The target was the bacterial sigma factor SigB regulation protein RsbQ.

Target sequence: MKVVGAADGPVVMLAHGFGCDQTLWRGVTEILASRFRIVLFDHVGAGAADPAAWDAERYAHMSTYAADIVEIAQELDLTDVTLVGHSVASMMGVLAATAAPDRFTKLILLTPSPRYIDDGDYRGGFSAEDIDELLESLDSNYLGWSASMASVVVNAPDRPELENMWTASVCRTDPACARVFARTTFLSDNRADLPAVPVPTLIIDSARDSLAPPQVGRFVHEQIPGSVRMTLDVSGHCPQITAPELTAETIADFVRPS

Starting nanobody, numbered sequentially along its chain: QVQLQESGGGLVQAGGSLRLSCAASERNLRLFIFGWFRQGPGKEREFAAAISWSRGSTYYADSVKGRFTISRDNDKNTVYLQMNSLKPDDTAVYYCAARFPTRAYRFDDEEYVNYWGQGTQVTVSS

Predicted structure:
């Protein structure tokens, strides 16, 4: 883990999603560092995390990642933390803030989805068959999968360096860990966890997102009591990469309205 | 990244037929819905046809239904558009497209296309 920025500023913890690591927050952290104390980390199984900490059985459960987030805050003796979770880390943040509301006093969900697969009237955006194809493609050709998914996830075709940043991050991840993490993400259902969130919560979603379409952000907003939703006029699943200034200022305004 | 290369465009008389091909460069084609969009002179680009690679399900714009047939060849990683009974109004640049199968969005909405080909010209003379 890494701590940067203003040592006496409000604490912001940034949790990356699937295929990412802490380095994909760089555009946001460069903007926030003058005002906030920023905590960055890599999930077990991602980035530069200790390979010896990986256990495929434990890390098949989202609660394990949430417990690690709580442990980082405990190790650093942090309170009054704003926790920012991107994508699947949004649901890890829901679990962590619910488990430790004495430490995590604000929650920001960046492009959240509590469930990808449609279920009755719930429109997650995908059939079970769509998700099976996604996971099987990852299993059979991880490198090809990462190259094909770059435009789906980042959606910046006129800025290929940004899509390449995401692809490079995925390629640094051990495929065995990625297979488990992907299943933990795409087969999850955290809808029942949303009403229990005990802290002020901001939802930041994208107007045009192939993975977390606007009806999903609307559902999360409706289910978390007292939450605020900000839909950014951007494309893609990763506003922290494609629109770091807008994303950083939206975060900052929620942490400390000025 | 998926690269898409169209071929088979050209000049054809009204009532004639033409077959477009779109070769895809990647082996993860089952992740995508493939399709064709077209842009006529002075017009906005519009949807023509789509096929789900994995399931083979097909979709057509009303303006081409019954005249155009979309298909795929798994062995050649190629999508085809067979265009019959061509009309002068079919004159357009035809673009191959690939998109993720997010069900929240209409498959005919070009804003959710992830990969575009360069386009191939079809001209139908009267």

All structures and binding outcomes here came from computed predictions of the interface, not from measurement.

Trial 1 made Phe100Val, Thr102Val and Asn114Asp in the binder's CDR3. Phe100 had nestled among the target's Phe126, Leu134, Met149, Val152 and Leu211. Thr102 had hydrogen-bonded to the target's Ser210 backbone, and the backbone of Asn114 to Ser151. The result was a large predicted loss, with no reliable binding geometry. Valine may have underfilled the hydrophobic patch at position 100 and lacked a useful hydroxyl at 102.

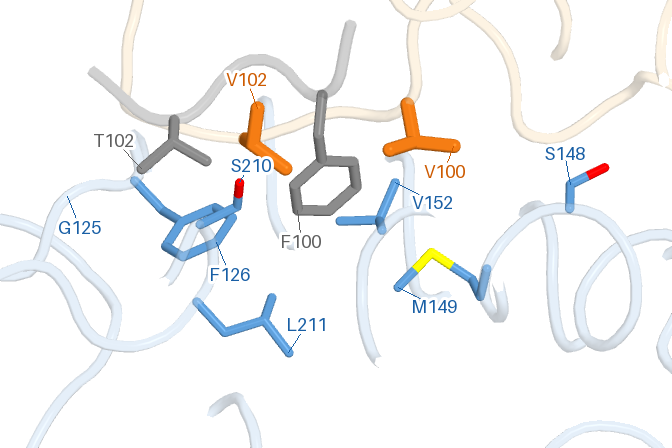
Phe100Val and Thr102Val near target Phe126, Met149 and Ser210, with old side chains gray, new ones orange and target residues blue. Here and below, any dashes link polar atoms that lie close in one sampled model; the text counts only contacts that most of the models share.

Trial 2 returned to the start with Thr102His, Arg103Tyr and Ala104Leu. Thr102 and Ala104 had both touched the target's Pro213, while Arg103 had formed a salt bridge with Asp118 and a backbone hydrogen bond with Gly125. The variant was far less likely to bind, by the model, and could not be placed with confidence. Rings and a branched side chain may have crowded this closely fitted stretch of CDR3.

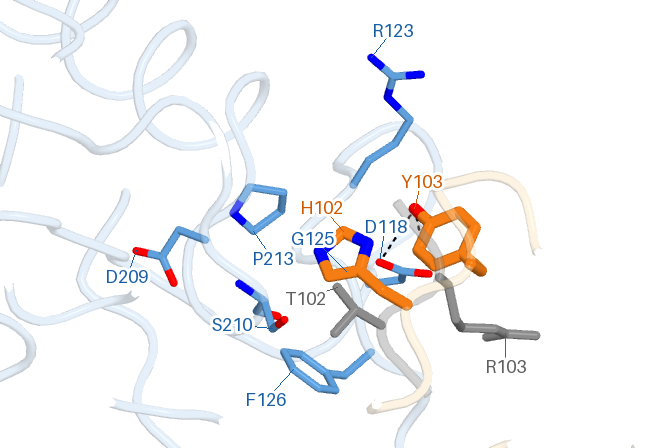
Arg103Tyr and Thr102His near target Asp118, Gly125 and Pro213.

Trial 3 combined Asn28Arg in CDR1, Arg55Lys in CDR2 and Thr102Ser. On the target, Asn28 had hydrogen-bonded to the Gly144 backbone, Arg55 had paired with Asp130, and Thr102 had touched Phe126, Ser210 and Pro213. The modelled interface deteriorated sharply. Arg28 kept the hydrogen bond, Lys55 lay against target Glu129 without a salt bridge, and Ser102 retained only Phe126. Threonine's methyl group may have helped seat the loop.

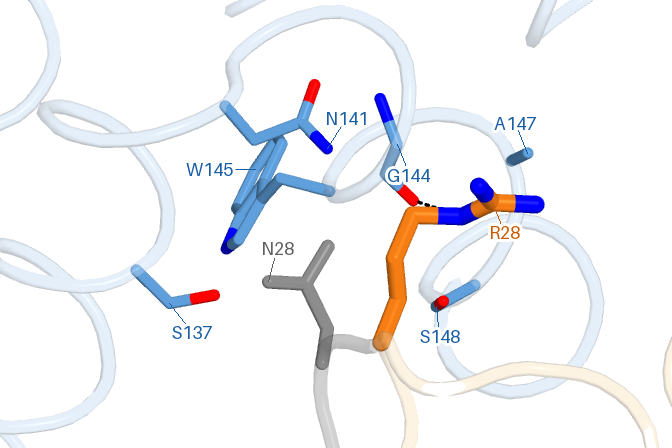
Asn28Arg near target Gly144 and Trp145.

Trial 4 paired Leu31Gly in CDR1 with Asn114Lys. Leu31 had rested on the target's Leu134, Ser137, Trp145 and Met149, and Asn114 on Val152. The pair was predicted to weaken binding greatly, and no dependable pose emerged. Glycine presumably left a hydrophobic surface uncovered and loosened the loop, though the lysine may also have contributed.

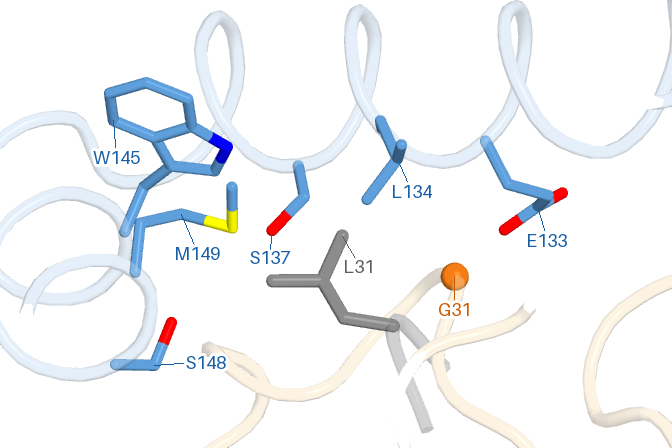
Leu31Gly near target Leu134, Trp145 and Met149.

Trial 5 introduced Arg55Asn, Phe100Tyr and Tyr115Asp. These replaced the binder's partner for target Asp130, its ring in the hydrophobic patch, and a CDR3 tyrosine that had hydrogen-bonded to the target's Ser148 backbone. A large predicted loss followed, and the binder's placement was uncertain. Removing a positive charge and adding a negative one probably suited this acidic target poorly, as might a hydroxyl among nonpolar residues.

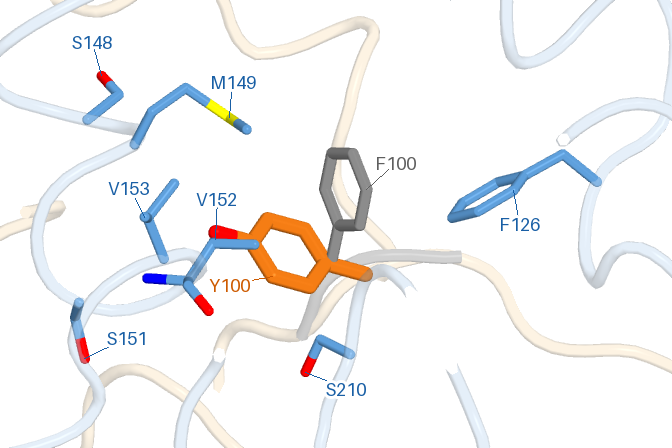
Phe100Tyr, laid onto the earlier design's pose, near target Phe126, Met149 and Val152.

Trial 6 made Arg30Lys in CDR1, with Arg103Tyr and Ala104Thr. The arginines had formed salt bridges with the target's Glu133 and Asp118, respectively, and Ala104 had touched Pro213. These mutations were predicted to destabilize the complex severely, leaving no trustworthy contacts to inspect. As in trial 2, a ring at 103 came with a larger residue at 104, so either could have obstructed the fit.

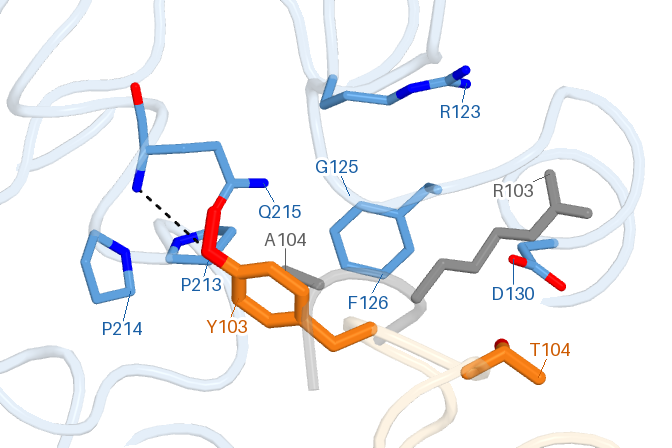
Arg103Tyr and Ala104Thr near target Gly125, Phe126 and Pro213.

Trial 7 brought together Asn28Ile, Pro101Lys and Tyr112Asn. Asn28 had bonded to the target's Gly144 backbone. In CDR3, Pro101 had only grazed target Gly125, Phe126 and Asp130, and Tyr112 had leaned on Arg208. The modelled interface improved, and this became the running best. Ile28 packed against target Ser137, Gly144 and Trp145, Lys101 formed salt bridges with Asp130 and Glu133, and Asn112 hardly reached Arg208. The binder's Arg30 lost Glu133, while Thr102 gained a hydrogen bond to the Gly125 backbone. Nonpolar packing and charge pairing were both plausible sources of the gain.

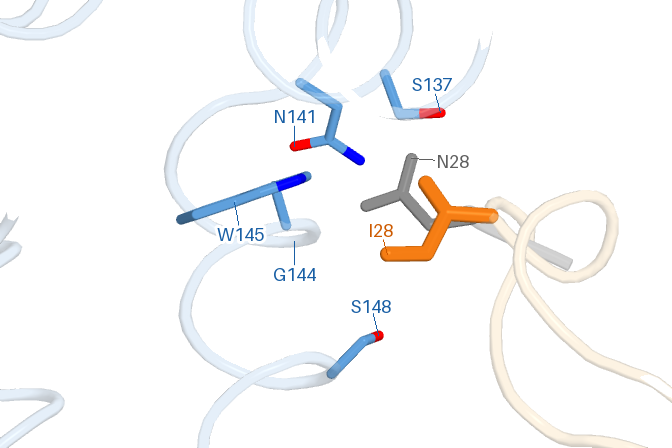
Asn28Ile near target Ser137, Gly144 and Trp145.

Trial 8 added Phe32Tyr, Phe100Tyr and Tyr115Phe to that design. Phe32 in CDR1 had touched the target's Ser148 and Val152, Phe100 had filled the hydrophobic patch, and Tyr115 had bonded to the Ser148 backbone. By the model, binding became much less likely. Tyr32 took up a bond to that backbone as Phe115 lost it, and Tyr100 no longer packed against target Leu134 or Leu211. The hydroxyl may have shifted the ring away from those leucines, consistent with trial 5.

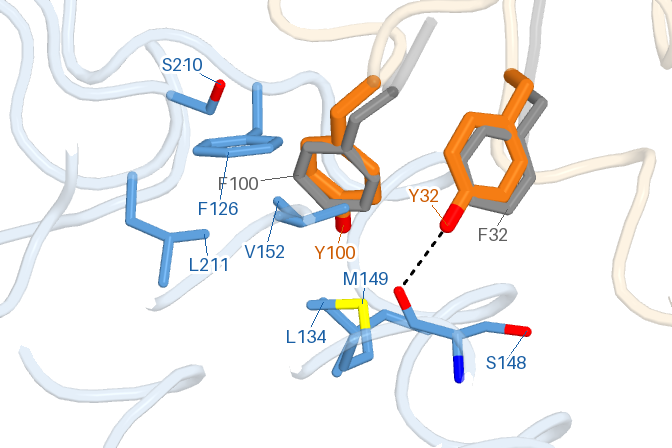
Phe100Tyr and Phe32Tyr near target Leu134, Ser148, Val152 and Leu211.

Trial 9 made Arg27Phe in CDR1, with Phe107Tyr and Tyr115Asn in CDR3. Neither Arg27 nor Phe107 had held a lasting target contact, whereas Tyr115 had engaged the target's Ser148 and Ser151. The set was predicted to strengthen binding and was carried forward. Asn115 hydrogen-bonded to Ser151 as the binder's Asn114 lost its own bond there. Phe27 merely brushed Ser148, and Tyr107 stayed clear of the target. A small neutral amide may have suited the serine, although the contacts explained the gain only partly.

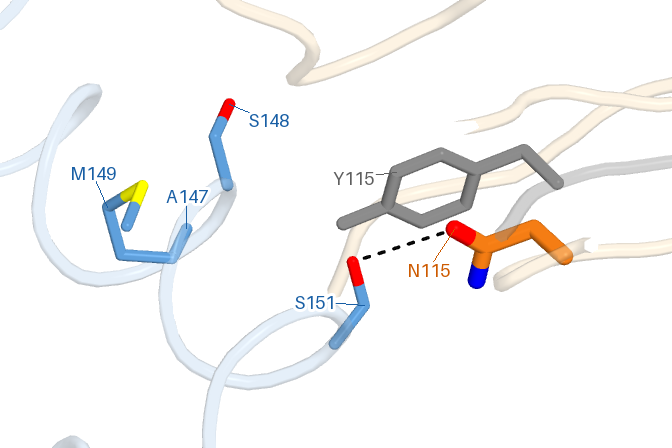
Tyr115Asn near target Ser148 and Ser151.

Trial 10 paired Arg55Lys with Lys101Gln. By now Arg55 had no persistent target contact, while Lys101 bridged to the target's Asp130 and Glu133. This was a predicted gain, and it became the running best. Lys55 formed a salt bridge with Asp130, and Gln101 only skimmed Phe126 and Asp130. Neutralizing position 101 may have freed the aspartate for Lys55. The same lysine had made no such bridge in trial 3, so its value appeared to depend on context.

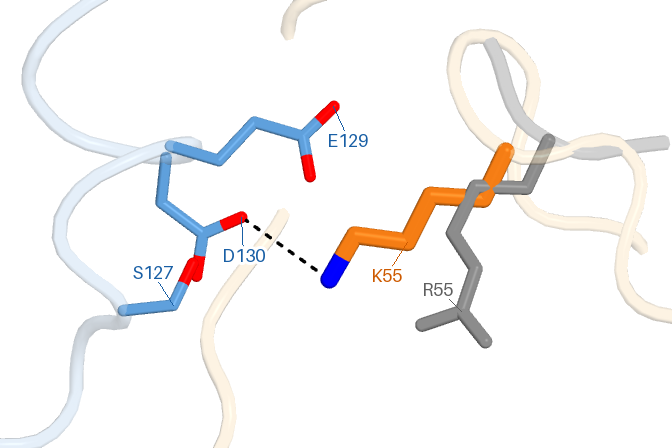
Arg55Lys near target Glu129 and Asp130.

Trial 11 made Ile28Phe, Asn112Pro and Asn115Leu. Ile28 had lain against the target's Asn141, Gly144 and Ser148, Asn112 had been at the fringe near Arg208, and Asn115 had bonded to Ser151. The modelled interface deteriorated badly. Phe28 kept a backbone hydrogen bond to Ser148 but packed on target Ser137 instead, while Pro112 and Leu115 made only glancing contact. The ring may have been too bulky for isoleucine's site, and leucine could not replace the amide's hydrogen bond.

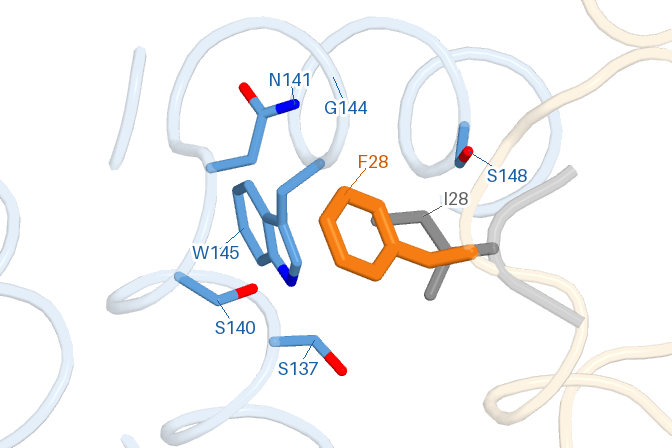
Ile28Phe near target Ser137, Asn141, Gly144 and Ser148.

Trial 12 combined Leu31Tyr and Thr102Asp. Leu31 had been resting on the target's Glu133, Leu134 and Ser137, and Thr102 had touched Phe126 and bonded to the Gly125 backbone. The predicted loss was large, and the complex had no well-defined arrangement. Tyrosine may have overfilled leucine's space, and aspartate would have placed a negative charge near a backbone carbonyl and an aromatic ring.

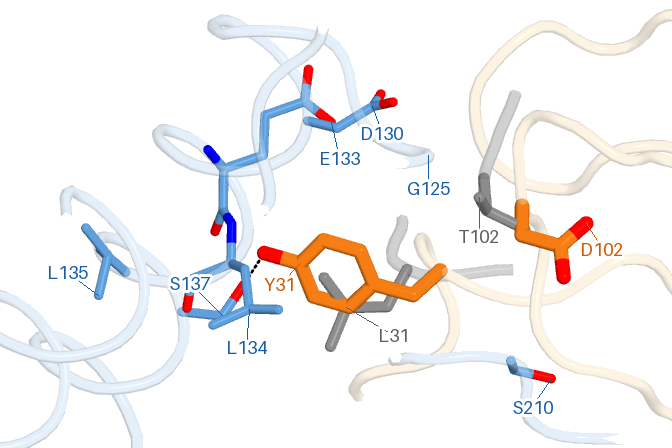
Leu31Tyr and Thr102Asp near target Gly125, Glu133 and Leu134.

Trial 13 made Phe100Leu and Arg103Lys. Phe100 had occupied the hydrophobic patch, and Arg103 had engaged the target's Asp118, Gly125 and Ser127. Predicted binding was essentially unchanged, and the running best stayed. Leu100 kept target Phe126, Met149, Val152 and Ser210 but lost Leu134 and Leu211, while Lys103 reproduced arginine's contacts. A sizeable nonpolar side chain at 100 therefore seemed sufficient even without a ring. Losing the same leucines here also suggested that their loss alone did not explain trial 8.

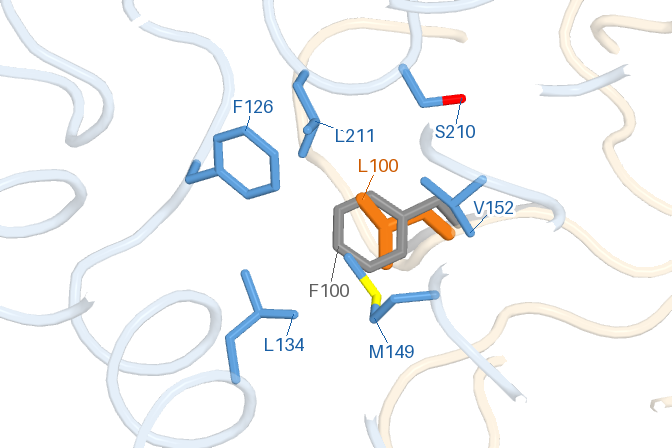
Phe100Leu near target Phe126, Leu134, Met149 and Leu211.

Trial 14 introduced Arg103Met and Asn112Met, replacing the binder's partner for target Asp118 and a residue in faint contact with target Arg208 and Asp209. The variant was about as likely to bind, by the model, and was not adopted. Met103 lost the salt bridge but kept the backbone bond to Gly125 and packed along Gly125, Phe126 and Ser127. Met112 settled against Arg208 and Ser210. Either the charge at 103 mattered little, or the added packing compensated for it.

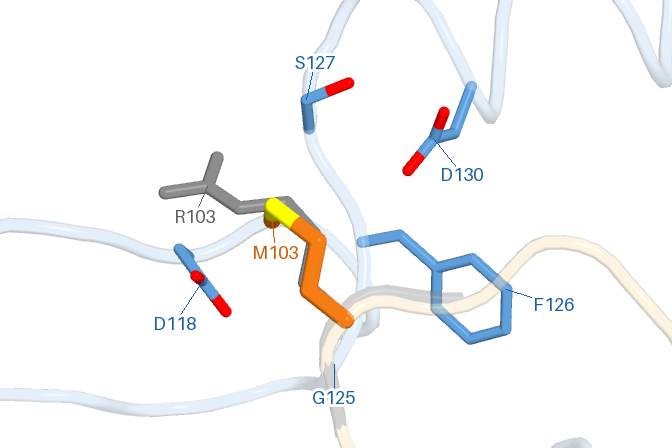
Arg103Met near target Asp118, Gly125, Phe126 and Ser127.

Trial 15 made Leu31Val, Phe32Gly and Ser54Asn. Leu31 had covered the target's Glu133, Leu134 and Ser137, Phe32 had touched Ser148 and Val152, and Ser54 in CDR2 no longer had a stable contact. The mutations were predicted to destabilize the complex markedly. Val31 traded Ser137 for Asp130, Gly32 held nothing steadily, and Asn54 just grazed the target's acidic helix. The binder's Ile28 also lost Gly144 and Ser148, suggesting that shrinking these hydrophobic side chains displaced CDR1.

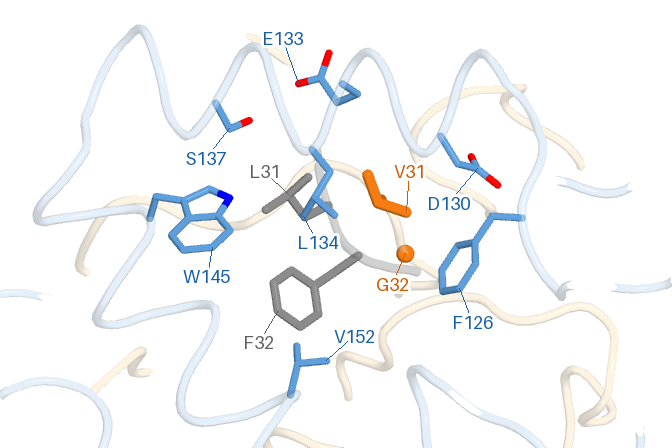
Leu31Val and Phe32Gly near target Leu134, Ser137 and Val152.

Trial 16 paired Ile28Val with Tyr105Arg in CDR3. Ile28 had touched the target's Asn141, Gly144 and Ser148. Tyr105 had lain against target Asp209, Pro213 and Pro214, hydrogen-bonding to the Asp209 backbone. The pair was predicted to weaken binding considerably. Val28 lost only Asn141, whereas Arg105 lost both the prolines and the hydrogen bond. Removing a flat ring from the prolines was the likelier cause, though the mutations were not tested separately.

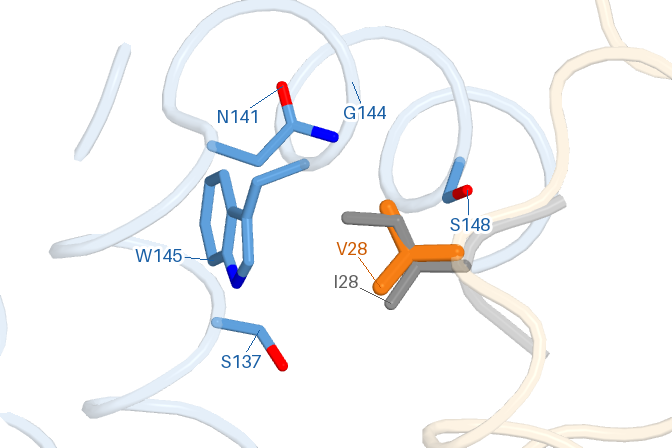
Ile28Val near target Asn141, Gly144 and Ser148.

The best design overall came from trial 10 and carried Arg27Phe, Asn28Ile, Arg55Lys, Pro101Gln, Phe107Tyr, Tyr112Asn and Tyr115Asn. It was far more likely to bind than the start, by the model, and its interface was predicted with confidence.

Final sequence: QVQLQESGGGLVQAGGSLRLSCAASEFILRLFIFGWFRQGPGKEREFAAAISWSKGSTYYADSVKGRFTISRDNDKNTVYLQMNSLKPDDTAVYYCAARFQTRAYRYDDEENVNNWGQGTQVTVSS

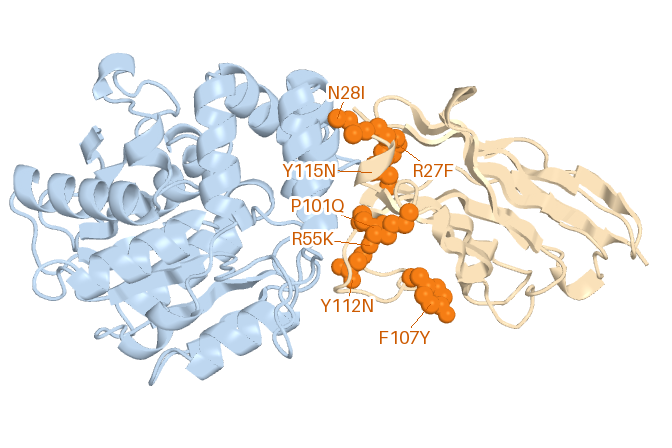
The whole final complex, with the target pale blue, the binder pale orange and side chains that differ from the start as orange spheres.

Although every trial changed several residues at once, the predictions favored a consistent pattern. The target's patch around Phe126, Met149 and Val152 suited phenylalanine or leucine at binder position 100, flanked by the binder's Ile28, Leu31 and Phe32 along the target helices. Binder Thr102 and a long, flexible residue at 103 held the target's Gly125 backbone, while a small Ala104 and an aromatic Tyr105 covered its prolines. Positive side chains at binder positions 30 and 55 met target Glu133 and Asp130, with neutral glutamine at 101, and a small amide at 115 suited target Ser151. The predictions disfavored designs with valine or tyrosine at 100, any tested replacement of Leu31, Phe32 or Thr102, added bulk at 103 and 104 together, new aspartates in CDR3, or loss of the ring at 105.